Mutating a minibinder against a cyanobacterial DUF4351 protein

The starting design is a 93-residue minibinder that uses a strand and two helices to meet its target, a DUF4351 domain-containing protein from Cyanophyceae (possibly one domain of a longer chain).

Target sequence: MAKTLISRDLLQHWLNENVRHAHERGVETGKRQGFKDGQQAGAAFVLQILLEQRLGVLDADLHRWIAELSLSQLCALAVHLPQVTTPADLYAWLKQA

Starting design: SPLDQIEDIVIEQISPTEVRITVNLEELSEKDADVILVNVLWLVMQTKHKEGLIPRKENVTMISPSGKVIKRTVELTDEQAERAKKFGEELSQ

Modelled complex:
């Protein structure tokens, strides 16, 4: 039985809630800064999972490098995924980015 | 970003391990699917976590209005599932 988990409005609401929590923990940045930080962190996490499915366990340096990419860079890497078949392919992309 | 051109996303849980994502893109490519997955799957897992579910396997079906279908399977190891749980707890605080 199908249930709607997330609509565009619900997605926006969830992201807004995460901005409020960051602010309540003493973060002085505005809602838009906290929103982008949460989105980048989630994208990095999923991309690390997808890369591990393709390549196996990534070493700690690769994990850290991916975690520090901007959201735009993470989306560009996601577009590049079909061309990443070895860790060397990933390193080559990261060095150019 | 590629998501800036997507006007509507509807995400539905079909079964405990199956998620359907309907996007309003005329052409749904494999690259579009990977971008959607990277940006959306974490929110799906967070929503399920709040409902007491921590899935280890997600069968994701992405559908365009033209009826094009792209599928992805994401399966978490124990270590990956533990990382997901900790990350979700941090975002909820």
């Amino acid at each position: 039985m199908a249930k709607t988990l997330i609509s565009r409005d619900l997605l926006q609401h969830w992201l807004n809630e995460n901005v409020r929590h960051a602010h309540e923990r003493g973060v002085e940045t505005g809602k838009r800064q906290g929103f982008k930080d949460g989105q980048q962190a989630g994208a990095a996490f999923v991309l690390q999972i997808l890369l591990e499915q393709r390549l196996g366990v990534l070493d700690a340096d690769l994990h850290r490098w991916i975690a520090e990419l901007s959201l735009s860079q993470l989306c560009a890497l996601a577009v590049h995924l079909p061309q990443v078949t070895t860790p060397a392919d990933l390193y080559a992309w990261l060095k150019q980015a | 970003s590629p998501l800036d051109q997507i006007e509507d996303i509807v995400i539905e849980q079909i079964s405990p391990t199956e998620v359907r994502i309907t996007v309003n893109l005329e052409e749904l490519s494999e690259k579009d699917a990977d971008v959607i997955l990277v940006n959306v799957l974490w929110l799906v897992m967070q929503t399920k976590h709040k409902e007491g579910l921590i899935p280890r396997k997600e069968n994701v079906t992405m559908i365009s209005p033209s009826g094009k279908v792209i599928k992805r399977t994401v399966e978490l190891t124990d270590e990956q599932a533990e990382r997901a749980k900790k990350f979700g707890e941090e975002l909820s605080q």

The binder's first strand pairs with the target's N-terminal strand, around target Lys3 to Ile6. Its first helix lays Leu37, Val38, Leu41 and Trp42 against a largely nonpolar helical surface that includes target Gly42, Ala43, Val46 and Leu50. From the second helix, binder Ala84 and Phe87 rest on target Phe45, while binder Gln80 and Arg83 engage target Glu52.

Nothing here is measured: the structures are predicted, and each change in binding reflects how a model rates that variant's interface. Every step mutates the best design so far and is compared with it.

1. What does D34N, in the binder's first helix, do? It brings a predicted gain. Like the aspartate, Asn34 lies against target Ala78 and Leu81, but it adds a hydrogen bond to the Ala78 backbone. An amide can donate to a backbone carbonyl where a carboxylate cannot, which probably outweighs the loss of binder Thr73's backbone hydrogen bond to target Gln53. D34N is carried forward.

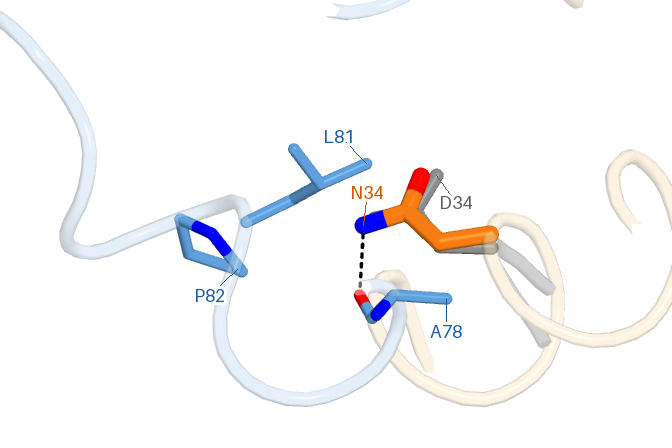
D34N beside target Ala78, Leu81 and Pro82, with the old side chain in gray, the new one in orange and target residues in blue. Here and below, any dashes link polar atoms that lie close in one sampled model; the text counts only contacts that most of the models share.

2. How does N24R, in the second strand, fare? The mutation is computed to be favorable, although neither side chain keeps a contact with the target. The binder shifts: its Leu3 and Ile6 settle on target Leu15 and Leu11, while its Leu37 and Val38 leave target Leu50 and Ala78. The benefit seems indirect, and the contacts do not show how arginine causes it. The best design so far is now D34N/N24R.

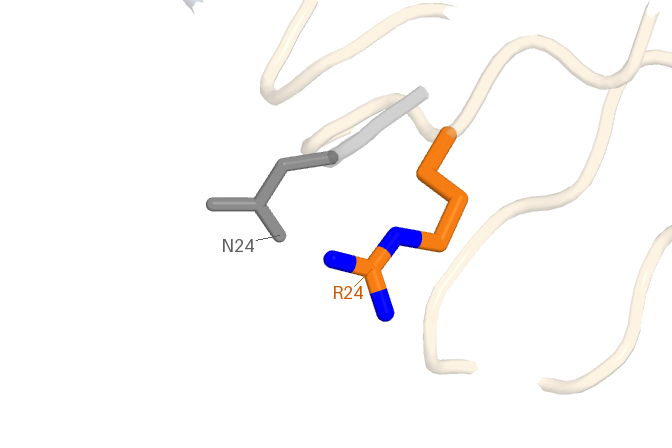
N24R, with the old binder laid onto the new pose and no target residue near enough to draw.

3. Does E7D, in the first strand, make a difference? Predicted binding is unchanged. Asp7 retains both the backbone hydrogen bond and the salt bridge that Glu7 makes with target Arg8, so either length of acid appears to serve. Glu7 stays.

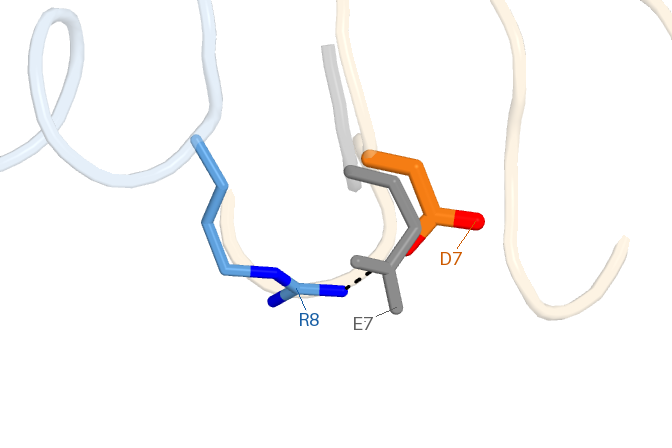
E7D beside target Arg8.

4. What follows from Q80E in the second helix? The variant is about level by the score. Glu80 still leans on target Ile49 and hydrogen-bonds to Gln53, but gives up the glutamine's bond to target Glu52, as might be expected between two acids. New contacts at the binder's N-terminus may compensate. The mutation is not kept.

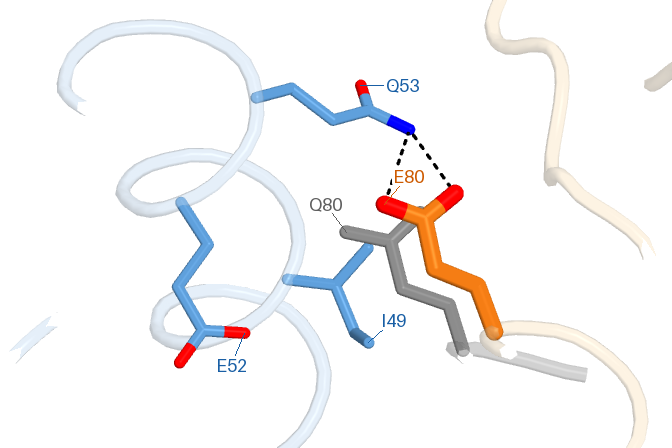
Q80E among target Ile49, Glu52 and Gln53.

5. And E79V, one residue earlier? There is no predicted gain or loss. Binder Glu79 sits near the like charge of target Glu52, whereas valine makes no lasting contact. Any repulsion relieved is probably small, or is offset by the loss of the bond from binder Gln80 to target Gln53. Valine is not adopted.

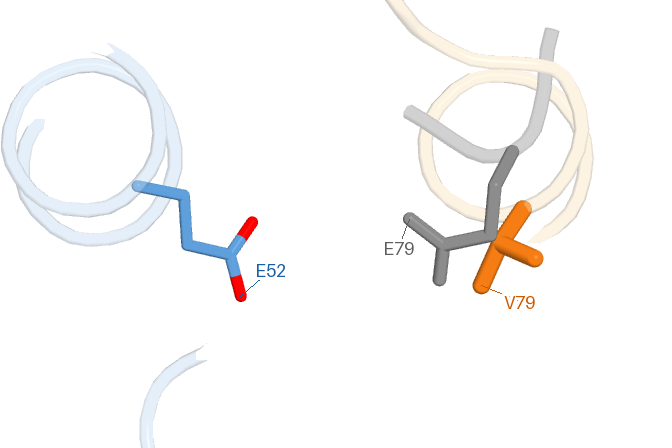
E79V near target Glu52.

6. What happens with E90D, late in the second helix? It is computed to be neutral and is set aside. Both acids only graze target Arg25, so shortening the side chain seems to have little to disturb.

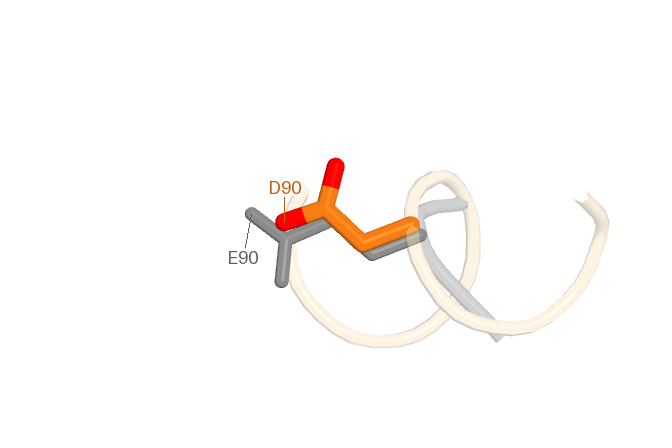
E90D, with no target residue close enough to show.

7. How does L3I/V38A, in the N-terminal loop and first helix, turn out? The predicted loss is large. Ile3 no longer rests on target Leu15, and Ala38 merely brushes target Val46, where valine packs against Ala43, Val46 and Leu47. Binder Val35, Asn39 and Trp42 lose contacts too. Thinner hydrophobic packing is a likely cause, but the blame cannot be divided between the mutations. Both are discarded.

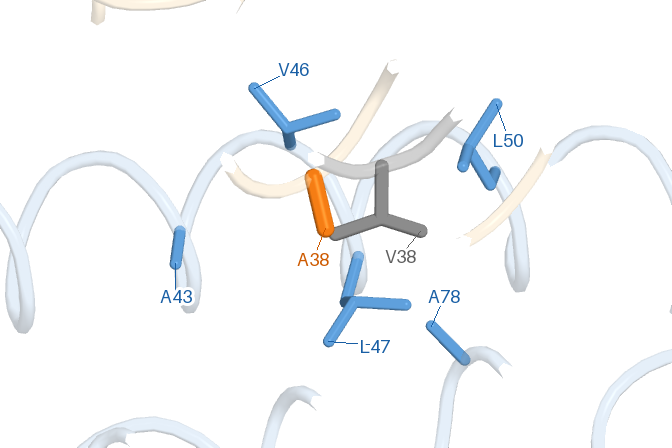
V38A facing target Ala43, Val46, Leu47, Leu50 and Ala78.

8. What is the effect of V74S in the fourth strand? Predicted binding is sharply reduced. Val74 lies against target Leu50, but with serine the model cannot place the binder with confidence, leaving no new contacts to read. A small polar residue suits both a leucine neighbor and a strand less well than valine, so the damage could involve the interface, the binder's fold or both. Val74 remains.

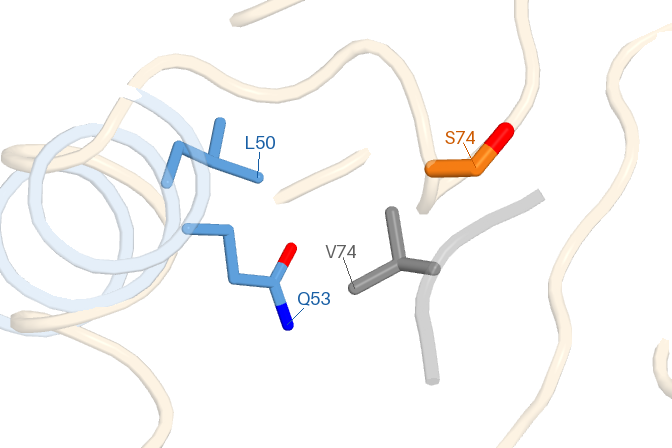
V74S laid onto the earlier design's pose, near target Leu50 and Gln53.

9. What about E79A, back in the second helix? The result is comparable by the score. As with valine, the like-charge pairing with target Glu52 disappears, no contact replaces it, and binder Gln80 lets go of target Gln53. The position appears to contribute little, and Glu79 is retained.

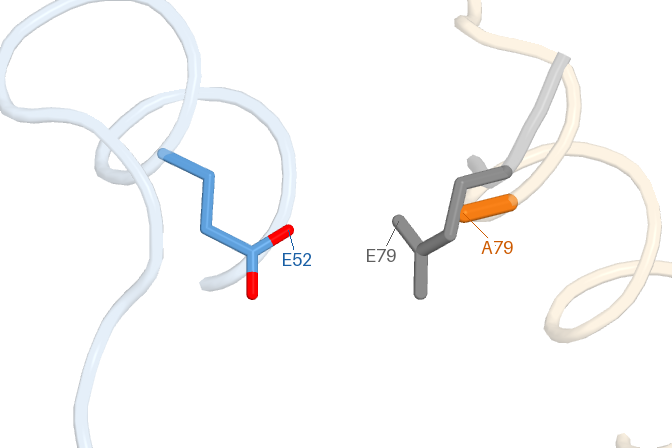
E79A near target Glu52.

10. How does the first strand take I11N? The mutation is computed to be unfavorable. Asn11 preserves the backbone hydrogen bond to target Thr4 but loses the isoleucine's packing on target Ile6, and binder Asn39 and Trp42 lose hydrogen bonds as well. This suggests that the strand pairing needs nonpolar side-chain support. Ile11 stays.

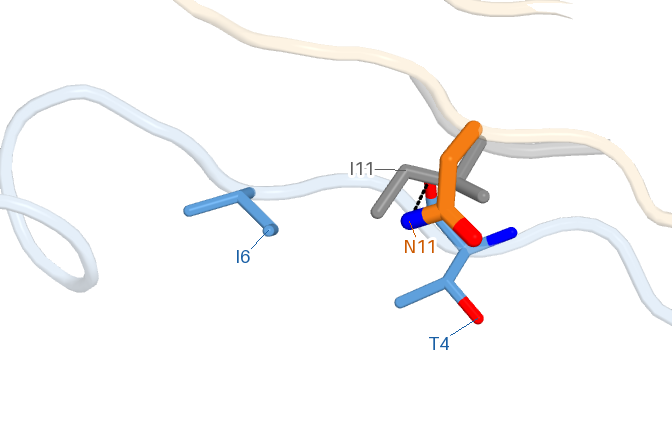
I11N alongside target Thr4 and Ile6.

11. What comes of Q13Y, further along that strand? A predicted loss follows, and the tyrosine is dropped. Both residues pair through the backbone with target Ala2, and the ring finds no added contact. Elsewhere, binder Gln46 loses its hydrogen bond to target Trp14 while binder Leu37 regains target Leu50. These changes do not clearly explain the result.

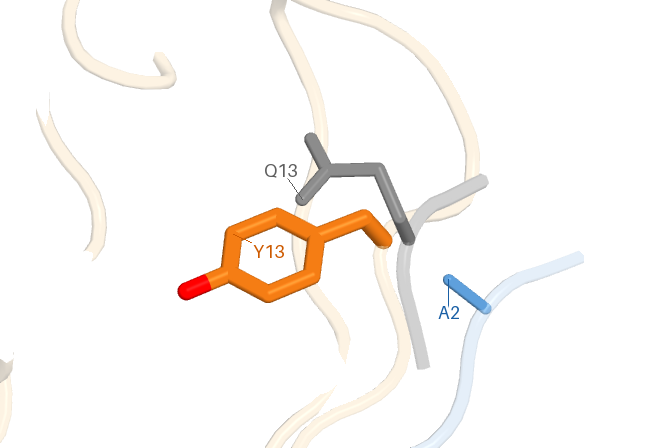
Q13Y next to target Ala2.

12. Does N39S, in the first helix, matter? It does: the variant is inferior by the score. Asn39 hydrogen-bonds to target Gln39, whereas the shorter serine only skims Cys75. The binder moves, losing its packing on target Leu11 and Leu15 and its backbone bond from Glu7 to target Arg8. The amide may help hold the pose, and it is left in place.

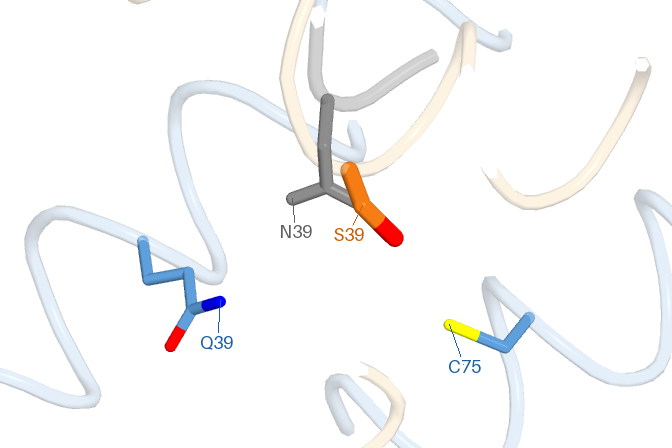
N39S near target Gln39 and Cys75.

13. What do the two strand mutations I14L/E75Y achieve? Predicted binding stays much the same. Leu14 is as loosely associated with target Met1 as isoleucine, and Tyr75 keeps the glutamate's backbone hydrogen bond to target Gln53. Neither interaction should depend much on the side chain, and neither mutation goes forward.

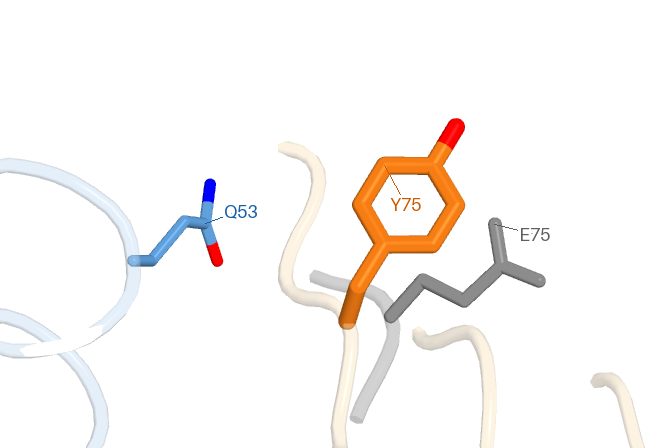
E75Y beside target Gln53.

14. How does W42E, in the first helix, compare? Predicted binding is reduced. The tryptophan packs on target Trp14 and Gly42 and hydrogen-bonds to the Gly38 backbone; glutamate keeps only the Gly42 contact. Binder Gln46 also loses its bond to Trp14. Glycines leave room for a broad ring, and a charged side chain is probably a poor filler for that space. The mutation is rejected.

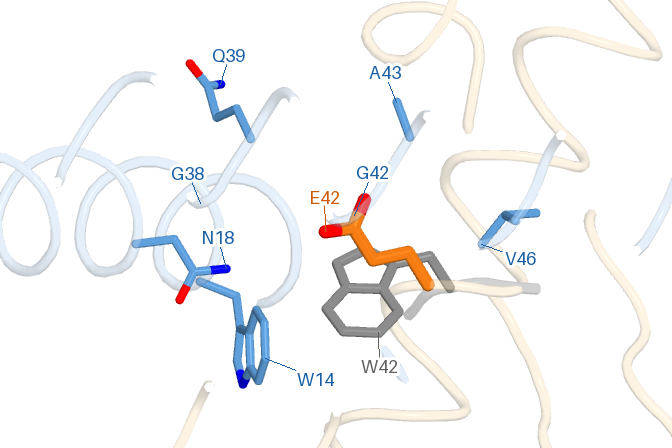
W42E surrounded by target Trp14, Asn18, Gly38, Gln39, Gly42, Ala43 and Val46.

15. What does L76V do in the loop before the second helix? No real change is predicted, so Leu76 stays. Its faint contacts with target Ile49 and Gln53 vanish with valine, apparently at little cost. Binder Gln46 again parts from target Trp14 while the binder's N-terminus gains contacts, so losing that hydrogen bond need not bring a predicted loss.

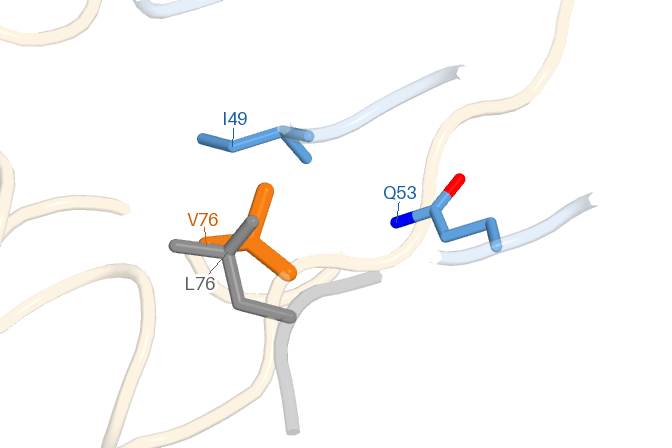
L76V near target Ile49 and Gln53.

16. What results from L43M/A84M, one mutation in each helix? The pair is computed to be neither favorable nor unfavorable. Met43 keeps the leucine's packing on target Ile6 and Trp14, and Met84 meets target Phe45 as alanine does. Flexible nonpolar chains seem to fit without finding new partners. Binder Val74 also slips off target Leu50, hinting that the trouble with V74S goes beyond that contact. Neither methionine is kept.

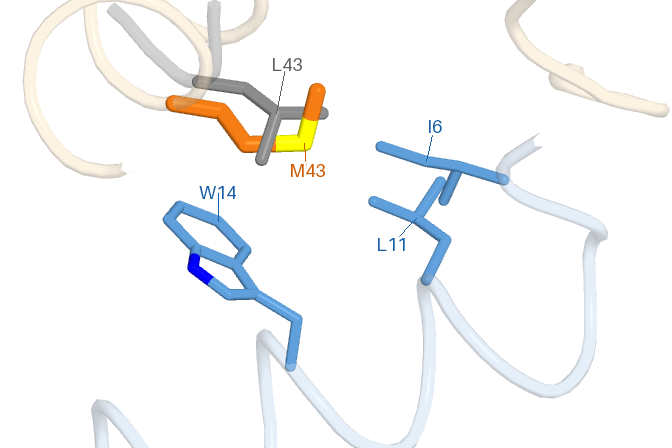
L43M against target Ile6, Leu11 and Trp14.

17. Where does E12D/W42F, in the first strand and first helix, lead? Predicted binding is improved. Asp12 stays on target Lys3 but leaves Met1. Phe42 cannot make the tryptophan's hydrogen bond, yet packs on target Trp14, Gly38 and Gly42, while binder Leu37 takes over from Val74 on target Leu50. Taken with W42E, this suggests that the ring matters more than its hydrogen bond, though neither mutation can be credited alone. Both join the best design so far.

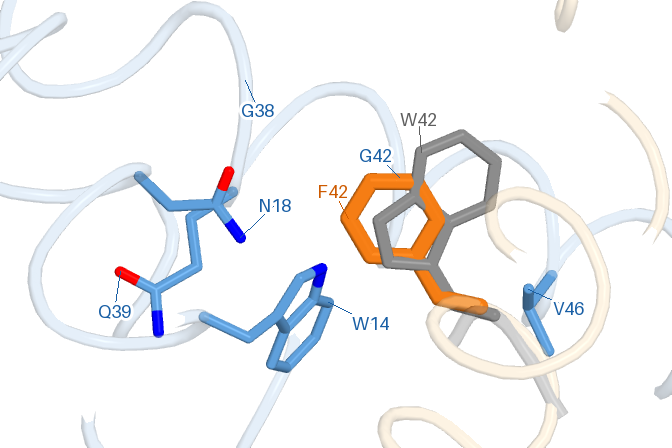
W42F amid target Trp14, Asn18, Gly38, Gln39, Gly42 and Val46.

18. Does K71E/E79D, in the fourth strand and second helix, alter anything? By the score it is a near tie. Neither lysine nor glutamate at position 71 holds a target contact. Asp79 avoids the close approach to target Glu52, and as with valine and alanine, no benefit emerges. The pair is not carried forward.

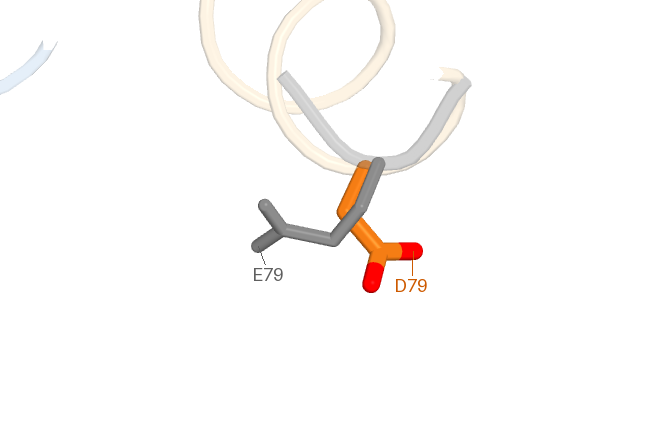
E79D, with no target residue within drawing distance.

19. What is the outcome of V10H in the first strand? Predicted binding is essentially unchanged. Histidine packs on target Leu5, where valine only brushes Thr4 and Leu5, and binder Gln93 gains a backbone hydrogen bond to target Arg25. Why these additions bring no gain is unclear from the contacts. Val10 is retained.

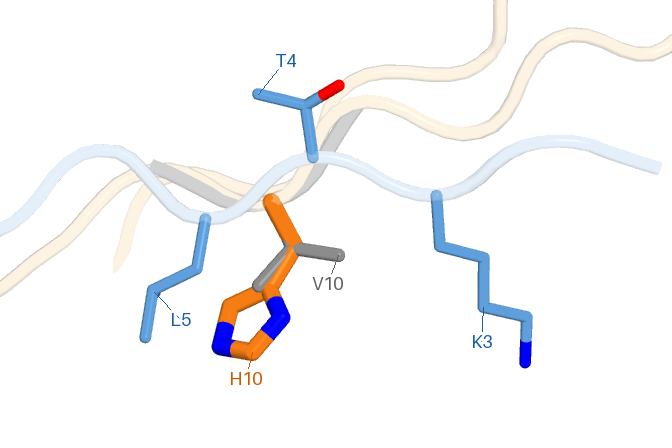
V10H beside target Lys3, Thr4 and Leu5.

The best design overall carries E12D/N24R/D34N/W42F. It is far superior to the starting design by the score, and its interface is predicted with confidence.

Final design: SPLDQIEDIVIDQISPTEVRITVRLEELSEKDANVILVNVLFLVMQTKHKEGLIPRKENVTMISPSGKVIKRTVELTDEQAERAKKFGEELSQ

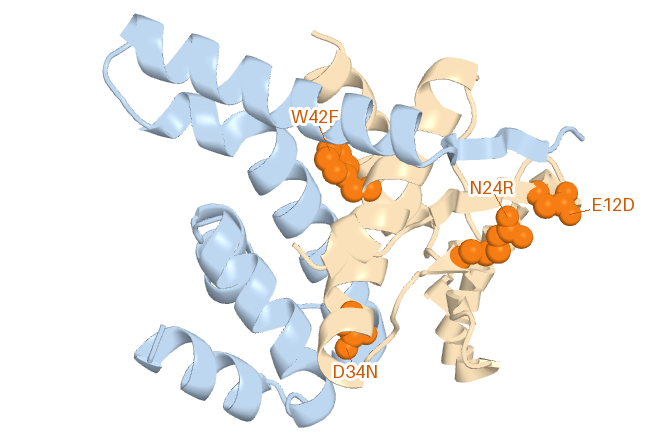
The final complex, with the target in pale blue, the binder in pale orange and the side chains that differ from the start as orange spheres.

For this target, the predictions favor a binder strand that pairs with the N-terminus, here through the backbones of binder Glu7, Ile9, Ile11 and Gln13. Position 11 does better with nonpolar isoleucine than with asparagine, and either acid at position 7 can meet target Arg8. Nearby, binder Leu3 and Ile6 cover target Leu15 and Leu11.

Along the binder's first helix, the predictions favor a hydrogen-bond donor at position 34 near target Ala78, an aromatic ring at 42 over target Trp14, Gly38 and Gly42, and asparagine over serine at 39. Nonpolar side chains at 37, 38, 41 and 43 supply much of the remaining packing. The second helix covers target Phe45 with Ala84 and Phe87 and pairs Arg83 with target Glu52. Arginine at binder position 24 is also favored, apparently indirectly.

The changes to avoid, by these predictions, are serine at binder position 74 and the L3I/V38A combination above all, followed by glutamate at 42, asparagine at 11, serine at 39 and tyrosine at 13. The mutations tried at peripheral positions such as 76, 79 and 90 make little computed difference, even when they remove a like-charge pairing.